# Design review: an antibody Fv against a DUF3303 protein

A phenylalanine on a β-strand stands out in this mostly helical site, where it forms a hydrophobic patch with a nearby leucine and isoleucine. The target is a DUF3303 domain-containing protein from Alphaproteobacteria, and the binder is an antibody Fv.

Target: MRMMMRFSIPVERGNEAFEDGTLGQVIQTVITETKAEAAYFMLEGGERTGYIFFDLEDVALLPKWNEIMFAALDAAIDVVPALTFDDLKRGLSS

Starting design: VH: QVQLVQSGAEVKKPGASVKVSCKASGYTSDDYYLHWVRQAPGQGLEWMGETLFKFGFTTYNEKFKGKATMTRDTSTSTAYMELSSLRSEDTAVYYCTIKPLRGGHKVYWGQGTLVTVSS VL: DIVMTQTPLSLSVTPGQPASISCRSSQSLTDFFFGVFLEWYLQKPGQSPKLLIYKGSKRASGVPDRFSGSGSGTDFTLKISRVEAEDVGVYYCFQTAQIPFTFGQGTKLEIK

Predicted structure:
């Protein structure tokens, strides 16, 4: 199932993680492990924010990735299904 | 303080396997990356893979997939790397190294384990 | 894979003189959002490698201030302002921007 993971990192923790090199390494791990098809990074509400799109083959993997982001970055995380236009069309056809 | 103690030197014949251990002591958290790095005699350093120790997530250098299997035991703070189907070109010193998730500039290295593969 | 190229591969230095080691990567190691993915290591004879510089320019704990790192993008430099006898060994640059992580070939520093 295609998912979108949105994460945001508090400013102070983001600064600390940037300074010690952890920020990029942790995010790279999650991108690699999810085999993300796309990843976008931006600022929202003044916080470092990322959006990762991936195919979730096993729901049991989510706690491990979420705990990495929590433990390393104090991140706030949302994970929701993501639909392509084709998915939306199929869902609306009867 | 923090110490990484690796298993002793091994001499193996081609086709055998070997399991190298790396025990962390003096480090009370298991929130770290553990990397394996090899160095063939007279050669440079080569990164083999990493394990996010607490959760067991392992990322391999593609070159070593099928050759190396990296595991860990959180109850003993010990990481393992098993090398299978050994060949003479697998002769090297194998290092473990730790990079914490917080304060990641405090990098610790094991003493290295020499694995010799000869007929 | 990101290729890391060090120059020179060997360096012979009179004690008290400066030394400079260059590291060039095949892709940028600098990112505005994520930082700088370059480290420098020293492996003294018969020892494990030790971290000298992280994030391209920051000295690791216990590293003398005669060591400095600089550069951005694809070009990085390690400088030793006054080489001492204890600085003998092989210096490696190391990138963590892209899996697989890769080292440079190493630069052997010897005392003349």
């Amino acid at each position: 199932m295609r998912m979108m993971m949105r994460f945001s990192i508090p400013v102070e923790r983001g600064n600390e993680a940037f300074e010690d090199g952890t920020l990029g390494q942790v995010i790279q791990t999650v991108i690699t492990e999810t085999k993300a098809e796309a990843a976008y990074f931006m600022l929202e509400g003044g916080e470092r924010t990322g959006y990762i799109f991936f195919d979730l083959e096993d729901v049991a993997l989510l706690p491990k990735w979420n705990e990495i982001m929590f433990a390393a970055l104090d991140a706030a995380i949302d994970v929701v299904p993501a639909l392509t236009f084709d998915d939306l069309k199929r869902g609306l056809s009867s | 303080q923090v110490q990484l103690v690796q298993s002793g030197a091994e001499v193996k014949k081609p086709g055998a396997s070997v399991k190298v251990s790396c025990k962390a002591s003096g480090y009370t958290s298991d929130d770290y990356y553990l990397h394996w790095v090899r160095q063939a005699p007279g050669q440079g350093l080569e990164w083999m893979g990493e394990t996010l120790f607490k959760f067991g997530f392992t990322t391999y250098n593609e070159k070593f997939k099928g050759k190396a299997t990296m595991t860990r035991d959180t109850s003993t703070s010990t990481a393992y790397m098993e090398l299978s189907s050994l060949r003479s070109e697998d002769t090297a010193v194998y290092y473990c190294t730790i990079k914490p998730l917080r304060g990641g500039h405090k990098v610790y290295w094991g003493q290295g384990t020499l694995v010799t593969v000869s007929s | 894979d990101i290729v890391m190229t060090q120059t020179p591969l060997s360096l012979s230095v009179t004690p008290g003189q400066p030394a400079s080691i260059s590291c060039r990567s095949s892709q940028s190691l600098t990112d505005f959002f994520f930082g700088v993915f370059l480290e420098w290591y020293l492996q003294k004879p018969g020892q494990s490698p030790k971290l000298l510089i992280y994030k391209g320019s920051k000295r690791a704990s216990g590293v003398p201030d005669r060591f400095s790192g600089s550069g951005s993008g694809t070009d990085f430099t390690l400088k030793i302002s006054r080489v001492e006898a204890e600085d003998v060994g092989v210096y490696y640059c190391f990138q963590t921007a892209q899996i697989p992580f890769t080292f440079g070939q190493g630069t052997k520093l010897e005392i003349k």

Numbering is sequential along each chain and follows no antibody scheme. Binder residues are labelled heavy or light, and all others belong to the target.

At the start, light CDR-L1 covers the patch of target Phe41, Leu23 and Ile27. Heavy CDR-H2 lies against the helix bearing Lys64 and Ile68, while heavy CDR-H3 reaches Arg13, Asp20 and Asp74. All structures here are computed, and every statement about binding rests on a prediction, with nothing measured. Each mutant is compared with its parent, the best design up to that point.

## 1. Light F34R

Light Phe34 rests against target Leu23, Gly24, Ile27 and Phe41. After light F34R, the binder is predicted to bind far more loosely, and the parent stays. No reliable bound arrangement emerges. The probable cause is that a charged group cannot replace an aromatic ring on this nonpolar surface.

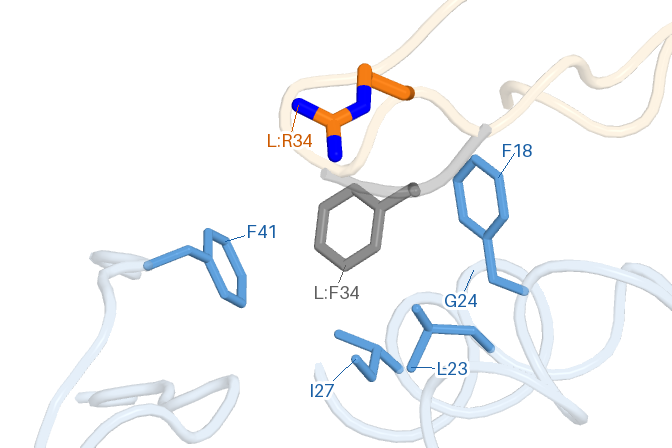
Light F34R laid onto the parent's pose, with the old side chain gray, the new one orange, and target Phe18, Leu23, Gly24, Ile27 and Phe41 blue. Throughout, dashed lines are the polar contacts of just the one model drawn; the description keeps to bonds found in a majority of the models.

## 2. Heavy D31R, light F34Y and light F37H

Heavy Asp31 grazes target Ala71, light Phe34 covers the hydrophobic patch, and light Phe37 lies on Gly24. This mutant's affinity is estimated to be much lower than the parent's, and it is dropped. Its placement on the target is uncertain. A hydroxyl may be unwelcome in the patch, but either of the other substitutions could contribute.

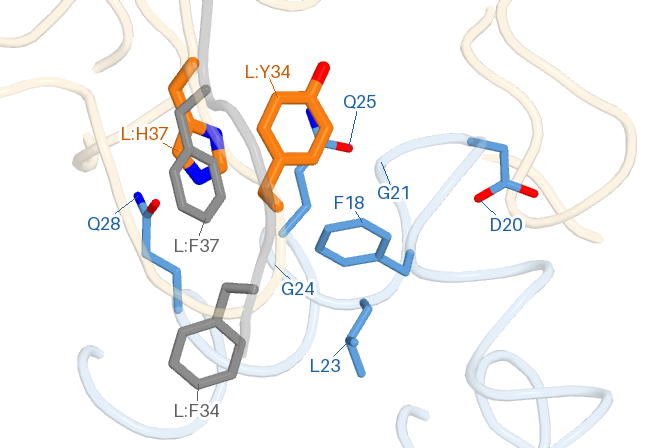
Light F34Y and F37H near target Phe18, Leu23, Gly24 and Gln25.

## 3. Heavy R102Y and light T96L

Heavy Arg102 lies against target Arg13 despite their like charges, hydrogen-bonds to the Ala71 backbone and forms a salt bridge with Asp74. Light Thr96 skims Gln28. Together, the substitutions leave predicted affinity about where it is, so the parent stays.

Heavy Tyr102 keeps the Arg13 and Ala71 contacts, light Leu96 meets Gln25, and heavy Leu101 gains a backbone hydrogen bond to Arg13. Relief of charge repulsion may offset the lost salt bridge.

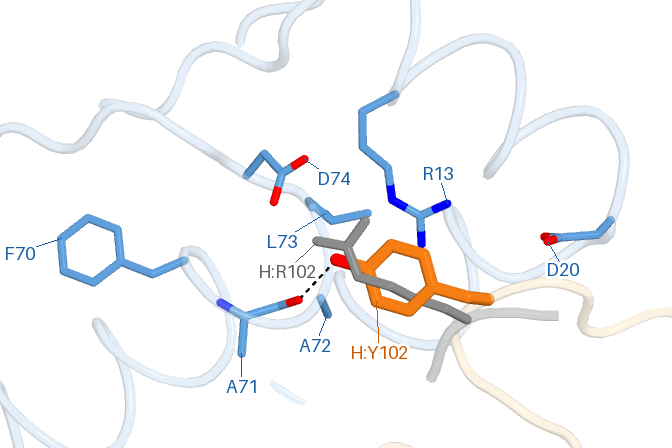
Heavy R102Y beside target Arg13, Ala71 and Asp74.

## 4. Light Q98N and I99A

Light Gln98 and light Ile99 only brush target Gln28, the latter also Thr32. With both substitutions in place, modelled binding is about the same as the parent's, and neither is kept. Light Asn98 remains marginal and light Ala99 has no lasting contact, suggesting that the original side chains contribute little.

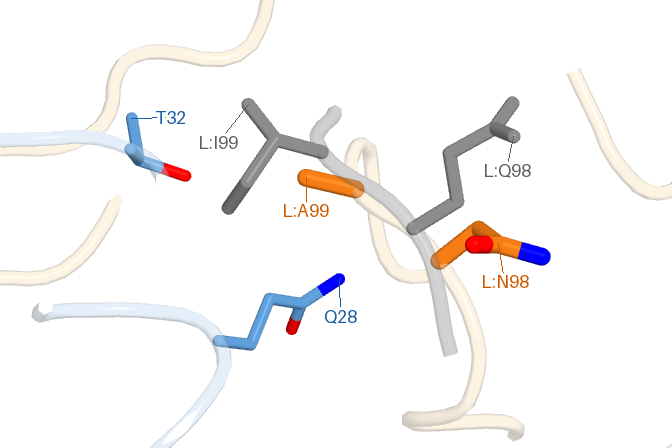
Light Q98N and I99A with target Gln28 and Thr32.

## 5. Heavy R102G

This substitution removes the side chain that spans target Arg13, Ala71 and Asp74. The prediction is strongly unfavorable, and the parent is retained. The mutant finds no dependable pose. Since tyrosine is tolerated, the position probably needs bulk, or a backbone less flexible than glycine's, more than it needs charge.

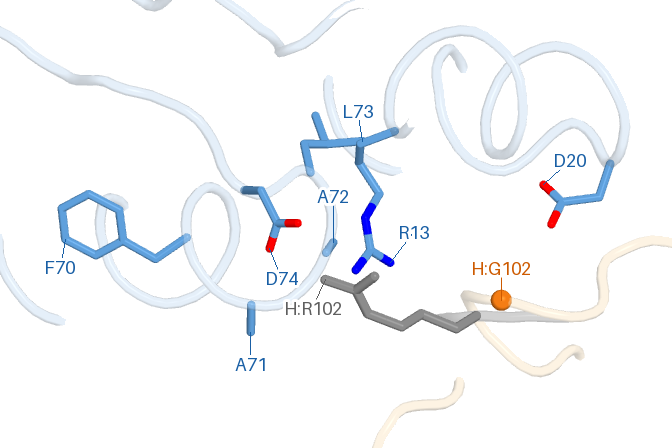
Heavy R102G near target Arg13, Ala71 and Asp74.

## 6. Heavy T59I and light F101G

Heavy Thr59 hydrogen-bonds to target Glu33, and light Phe101 just reaches Gln28. After these substitutions, the binder is expected to bind as before, and the parent stays. Heavy Ile59 trades the hydrogen bond for packing against Thr32, possibly an even exchange, while light Gly101 is out of steady contact.

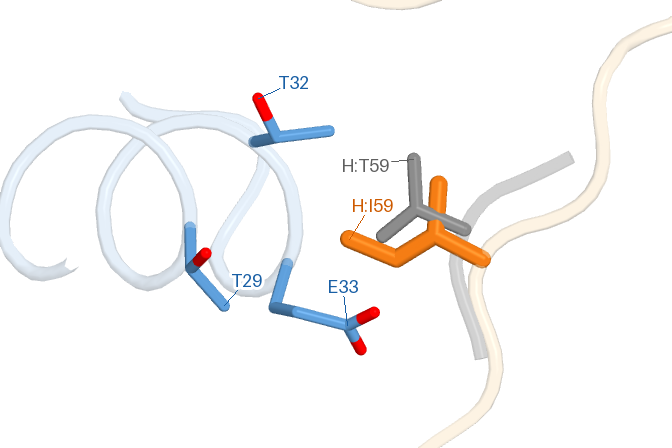
Heavy T59I with target Thr29, Thr32 and Glu33.

## 7. Heavy K99N

Heavy Lys99, in CDR-H3, makes only glancing contact with target Gln25. The mutant's affinity is estimated to be higher than the parent's, and it becomes the new parent.

Heavy Asn99 hydrogen-bonds to Gln25. Heavy Leu101 also gains a backbone hydrogen bond to Arg13, while light Phe37 leaves Gly24. A short, neutral amide plausibly pairs with glutamine better than a long lysine does, and costs less to shield from water.

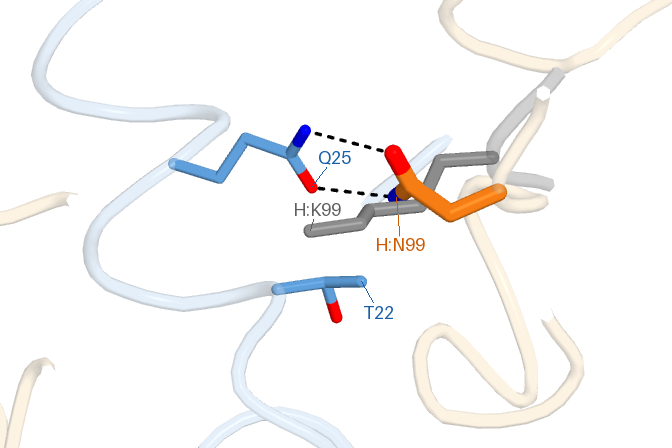
Heavy K99N beside target Thr22 and Gln25.

## 8. Light F32W and I99Y

Light Phe32 has no consistent contact with the target, and light Ile99 grazes Gln28. The paired change increases predicted affinity, and both substitutions are carried forward.

Light Tyr99 now rests on Gln28. Light Trp32 reaches the fringe of Phe18, Phe41 and Met42, and its neighbor light Phe33 adds contact with Leu23. Larger rings probably fill space at the interface edge, though the gain cannot be assigned to either one.

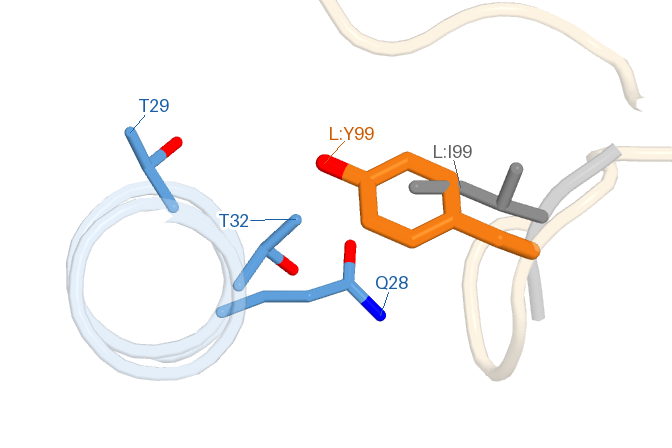
Light I99Y with target Gln28, Thr29 and Thr32.

## 9. Heavy F55Y

Heavy Phe55 lies along target Lys64, Glu67 and Ile68. With heavy F55Y in place, binding is expected to be about the same, and the parent stays. The tyrosine keeps those partners, and light Tyr99 picks up Thr32. The ring seems to do the work, with little effect from the hydroxyl.

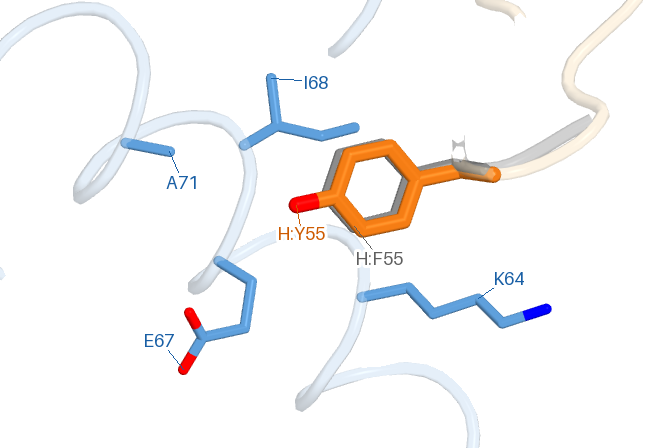
Heavy F55Y beside target Lys64, Glu67, Ile68 and Ala71.

## 10. Heavy Y33H, heavy G104L and light Y99D

Heavy Tyr33 sits against target Gln25 and hydrogen-bonds to its backbone and to Thr29. Heavy Gly104 makes a backbone hydrogen bond to Asp20, and light Tyr99 covers Gln28. The computed effect is unfavorable, and the set is dropped.

Heavy His33 holds Thr29 but loses Gln25, while heavy Leu104 and light Asp99 make no stable contact. Heavy Leu101 also loses its backbone bonds to Arg13 and Thr22. These scattered losses apparently outweigh new packing elsewhere on Val26, Gly24 and Asp20.

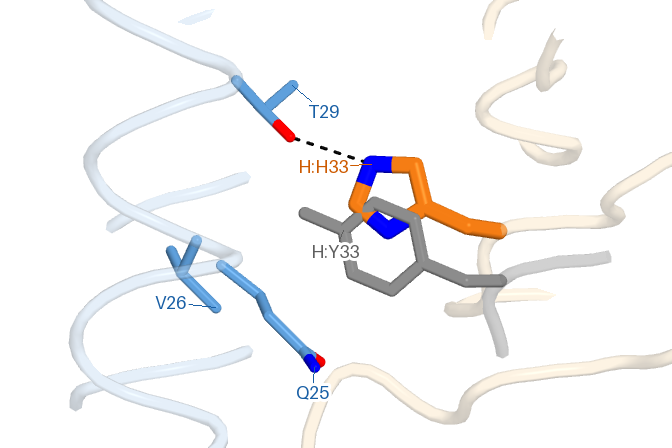
Heavy Y33H with target Gln25, Val26 and Thr29.

## 11. Heavy R102M, light G35L and light Y99N

Heavy Arg102 engages target Arg13, Ala71 and Asp74, light Gly35 skims Phe18, and light Tyr99 rests on Gln28. After these substitutions, the binder is predicted to bind much more loosely, so the parent stands. There is no trustworthy pose to explain why. Methionine retains bulk but gives up arginine's polar group, asparagine removes a ring, and leucine may crowd CDR-L1.

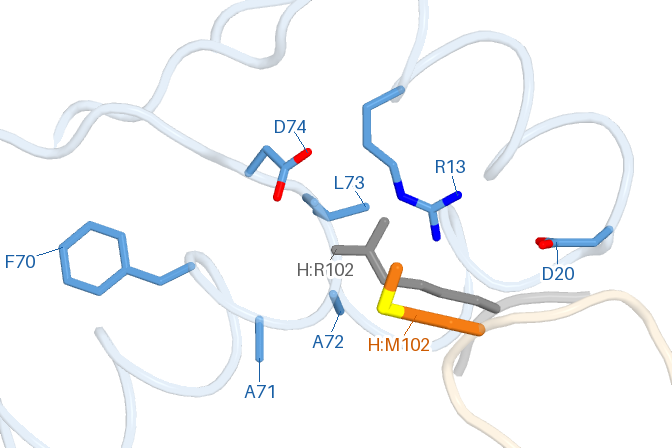
Heavy R102M near target Arg13, Ala71 and Asp74.

## 12. Heavy L101I, light F33L and light F34L

Heavy Leu101 touches target Ala72 and makes backbone hydrogen bonds to Arg13 and Thr22. Light Phe33 contacts Leu23, Phe41, Met42 and Arg48, alongside light Phe34 on the hydrophobic patch. The mutant's affinity is estimated to be far below the parent's, and it is set aside.

Light Leu33 retains only Phe41 and Arg48, and light Leu34 scarcely reaches the patch. Heavy Ile101 adds Ala71 but loses the Arg13 bond. Leucine appears too small to replace these rings, although the heavy-chain substitution may share responsibility.

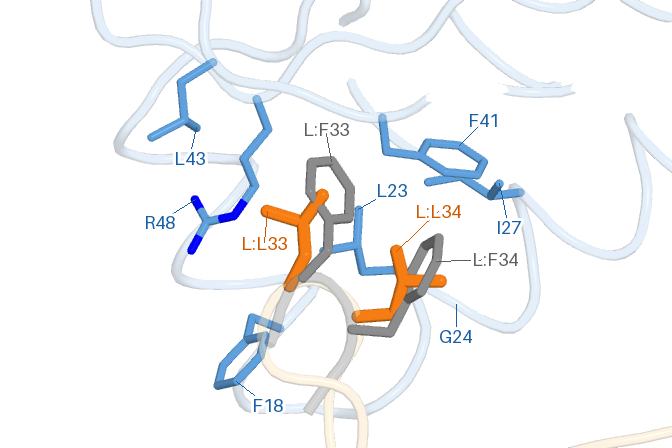
Light F33L and F34L with target Leu23, Ile27, Phe41 and Arg48.

## 13. Heavy P100G

Heavy Pro100 lightly touches target Thr22. The change does not appreciably alter predicted affinity, and it is not kept. Heavy Gly100 is equally peripheral. Heavy Leu101 and heavy Gly104 lose their backbone hydrogen bonds, while heavy His105 settles on Asp20, so the loop seems able to exchange contacts at little cost.

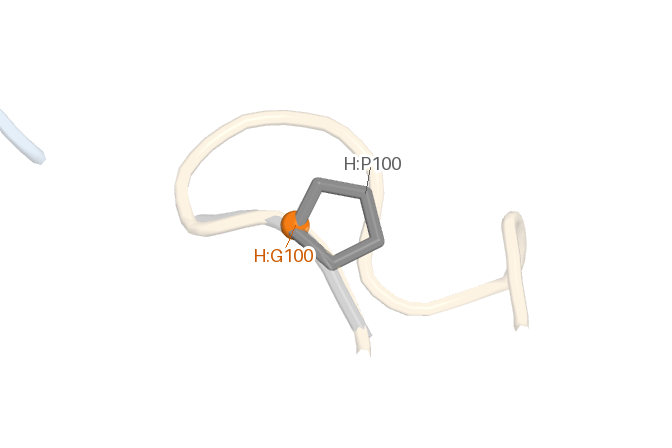
Heavy P100G, with no target residue near enough to be drawn.

## 14. Heavy Y33F, heavy R102L and light Q98L

Heavy Tyr33 hydrogen-bonds to target Gln25 and Thr29, heavy Arg102 spans Arg13, Ala71 and Asp74, and light Gln98 brushes Gln28. With these substitutions in place, modelled binding is weaker than for the parent, which stays.

Heavy Phe33 lies against Gln25, Val26 and Thr29 without hydrogen bonds, and heavy Leu102 keeps only Arg13. Light Leu98 remains marginal. Packing survives, so the lost polar interactions are the likely cost, though the positions cannot be separated.

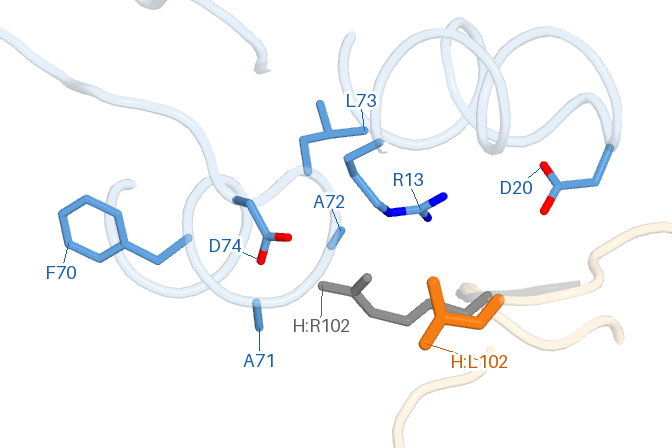
Heavy R102L beside target Arg13, Ala71 and Asp74.

## 15. Heavy L101Y and light G35Y

Heavy Leu101 sits on target Ala72 with backbone bonds to Arg13 and Thr22, and light Gly35 grazes Phe18. The pair is predicted to be strongly unfavorable and is dropped. No convincing complex is modelled. Either tyrosine could be too large for its space, but there are no contacts to confirm this.

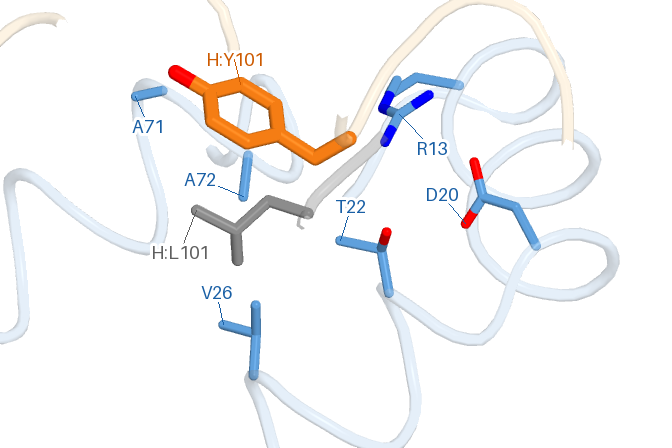
Heavy L101Y near target Arg13, Thr22, Val26 and Ala72.

## 16. Heavy F57V, heavy H105K and light F101R

Heavy Phe57 contacts target Glu33, Lys64, Trp65 and Ile68. Heavy His105 just reaches Asp20, and light Phe101 lies on Gln28. After these substitutions, the binder is predicted to bind more tightly, and the mutant becomes the parent.

Light Arg101 hydrogen-bonds to Gln28, and heavy Lys105 rests against Asp20. Heavy Val57 keeps only Glu33, but heavy Phe55 gains a backbone bond to Lys64 and contact with Ala71. CDR-H3 gives up backbone bonds to Asp20 and Thr22. Better polar matching or a resettled CDR-H2 could explain the gain, and no mutant isolates either.

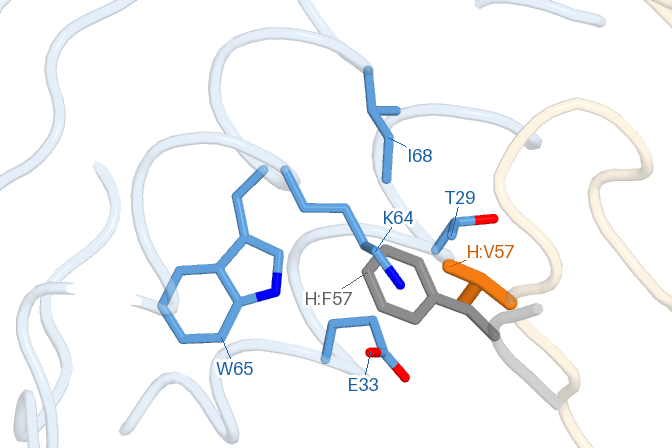
Heavy F57V with target Glu33, Lys64, Trp65 and Ile68.

## 17. Heavy L101S and light G35Y

Heavy Leu101 now lies against target Thr22 and Ala72, with a backbone bond to Arg13, while light Gly35 still skims Phe18. The mutant's affinity is estimated to be much lower than that of the parent, which is retained.

Its bound position is unresolved. Serine would remove nonpolar packing. However, every mutant that enlarges light Gly35 fares very poorly, so a need for glycine there is also plausible.

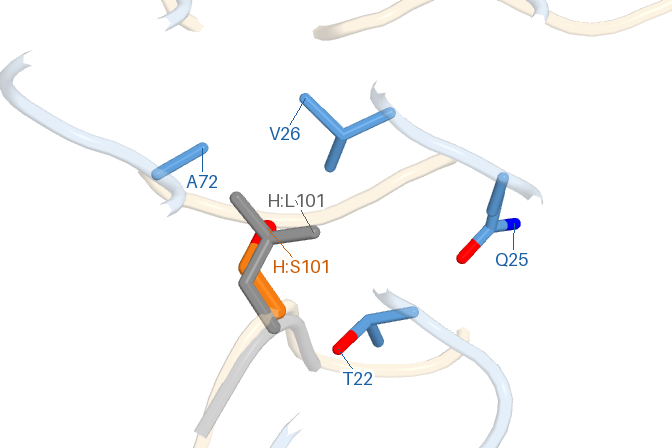
Heavy L101S laid onto the parent's pose, with target Thr22, Gln25, Val26 and Ala72.

## 18. Light Y99F

Light Tyr99 rests on target Gln28. Removing its hydroxyl leaves predicted affinity essentially unaltered, and the parent stays. Light Phe99 makes the same contact, suggesting that the ring is the useful part.

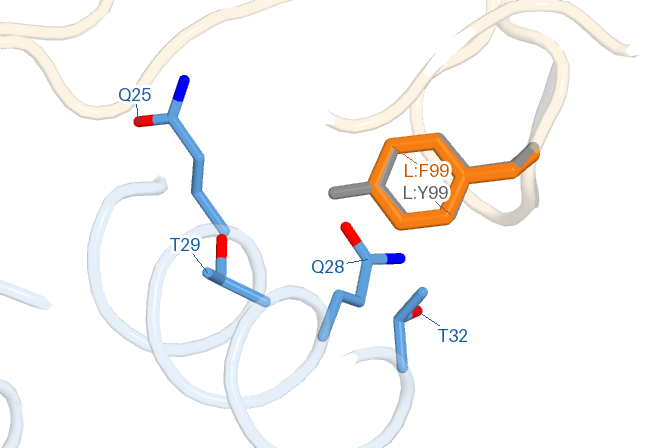
Light Y99F beside target Gln25, Gln28, Thr29 and Thr32.

## The resulting design

The best design is mutant 16, which is predicted to bind far better than the start and has a confidently modelled interface. It carries heavy F57V, K99N and H105K with light F32W, I99Y and F101R.

Final design: VH: QVQLVQSGAEVKKPGASVKVSCKASGYTSDDYYLHWVRQAPGQGLEWMGETLFKFGVTTYNEKFKGKATMTRDTSTSTAYMELSSLRSEDTAVYYCTINPLRGGKKVYWGQGTLVTVSS VL: DIVMTQTPLSLSVTPGQPASISCRSSQSLTDWFFGVFLEWYLQKPGQSPKLLIYKGSKRASGVPDRFSGSGSGTDFTLKISRVEAEDVGVYYCFQTAQYPRTFGQGTKLEIK

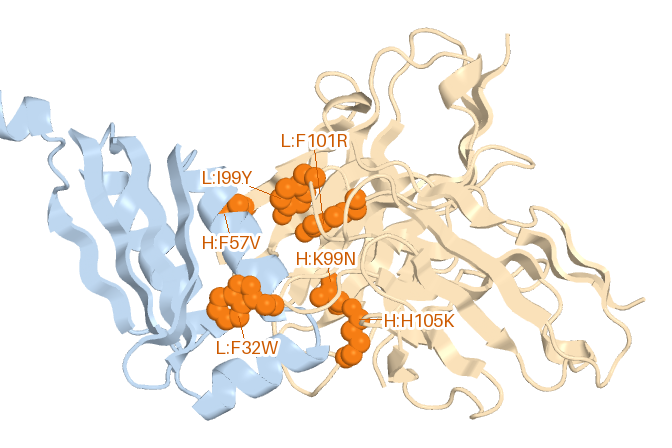
The whole final complex, with the target pale blue, the binder pale orange and side chains that differ from the start as orange spheres.

## What this target wants

The predictions favor phenylalanines at light 33 and 34 over the patch formed by target Leu23, Ile27 and Phe41. They also favor a large side chain at heavy 102 that can lie against Arg13 and hydrogen-bond to Ala71. Arginine does this, and tyrosine appears to as well. Heavy Leu101 covers Thr22 and Ala72, and either phenylalanine or tyrosine at heavy 55 suits the Ile68 helix.

Along target Gln25, Gln28 and Thr29, the predictions favor hydrogen-bonding partners: heavy Asn99, heavy Tyr33 and light Arg101. Heavy Asn99 has the clearest support, because its gain appears without accompanying substitutions. Light Arg101, heavy Val57, heavy Lys105, light Trp32 and a ring at light 99 improve predicted binding in combinations, so their individual shares are unknown.

The clearest things to avoid are arginine at light 34 and glycine at heavy 102. With less certainty, since the evidence comes from combined substitutions, the predictions also disfavor shrinking the rings at light 33 and 34, enlarging light Gly35, replacing heavy Leu101, and stripping the polar groups from heavy 33 and 102.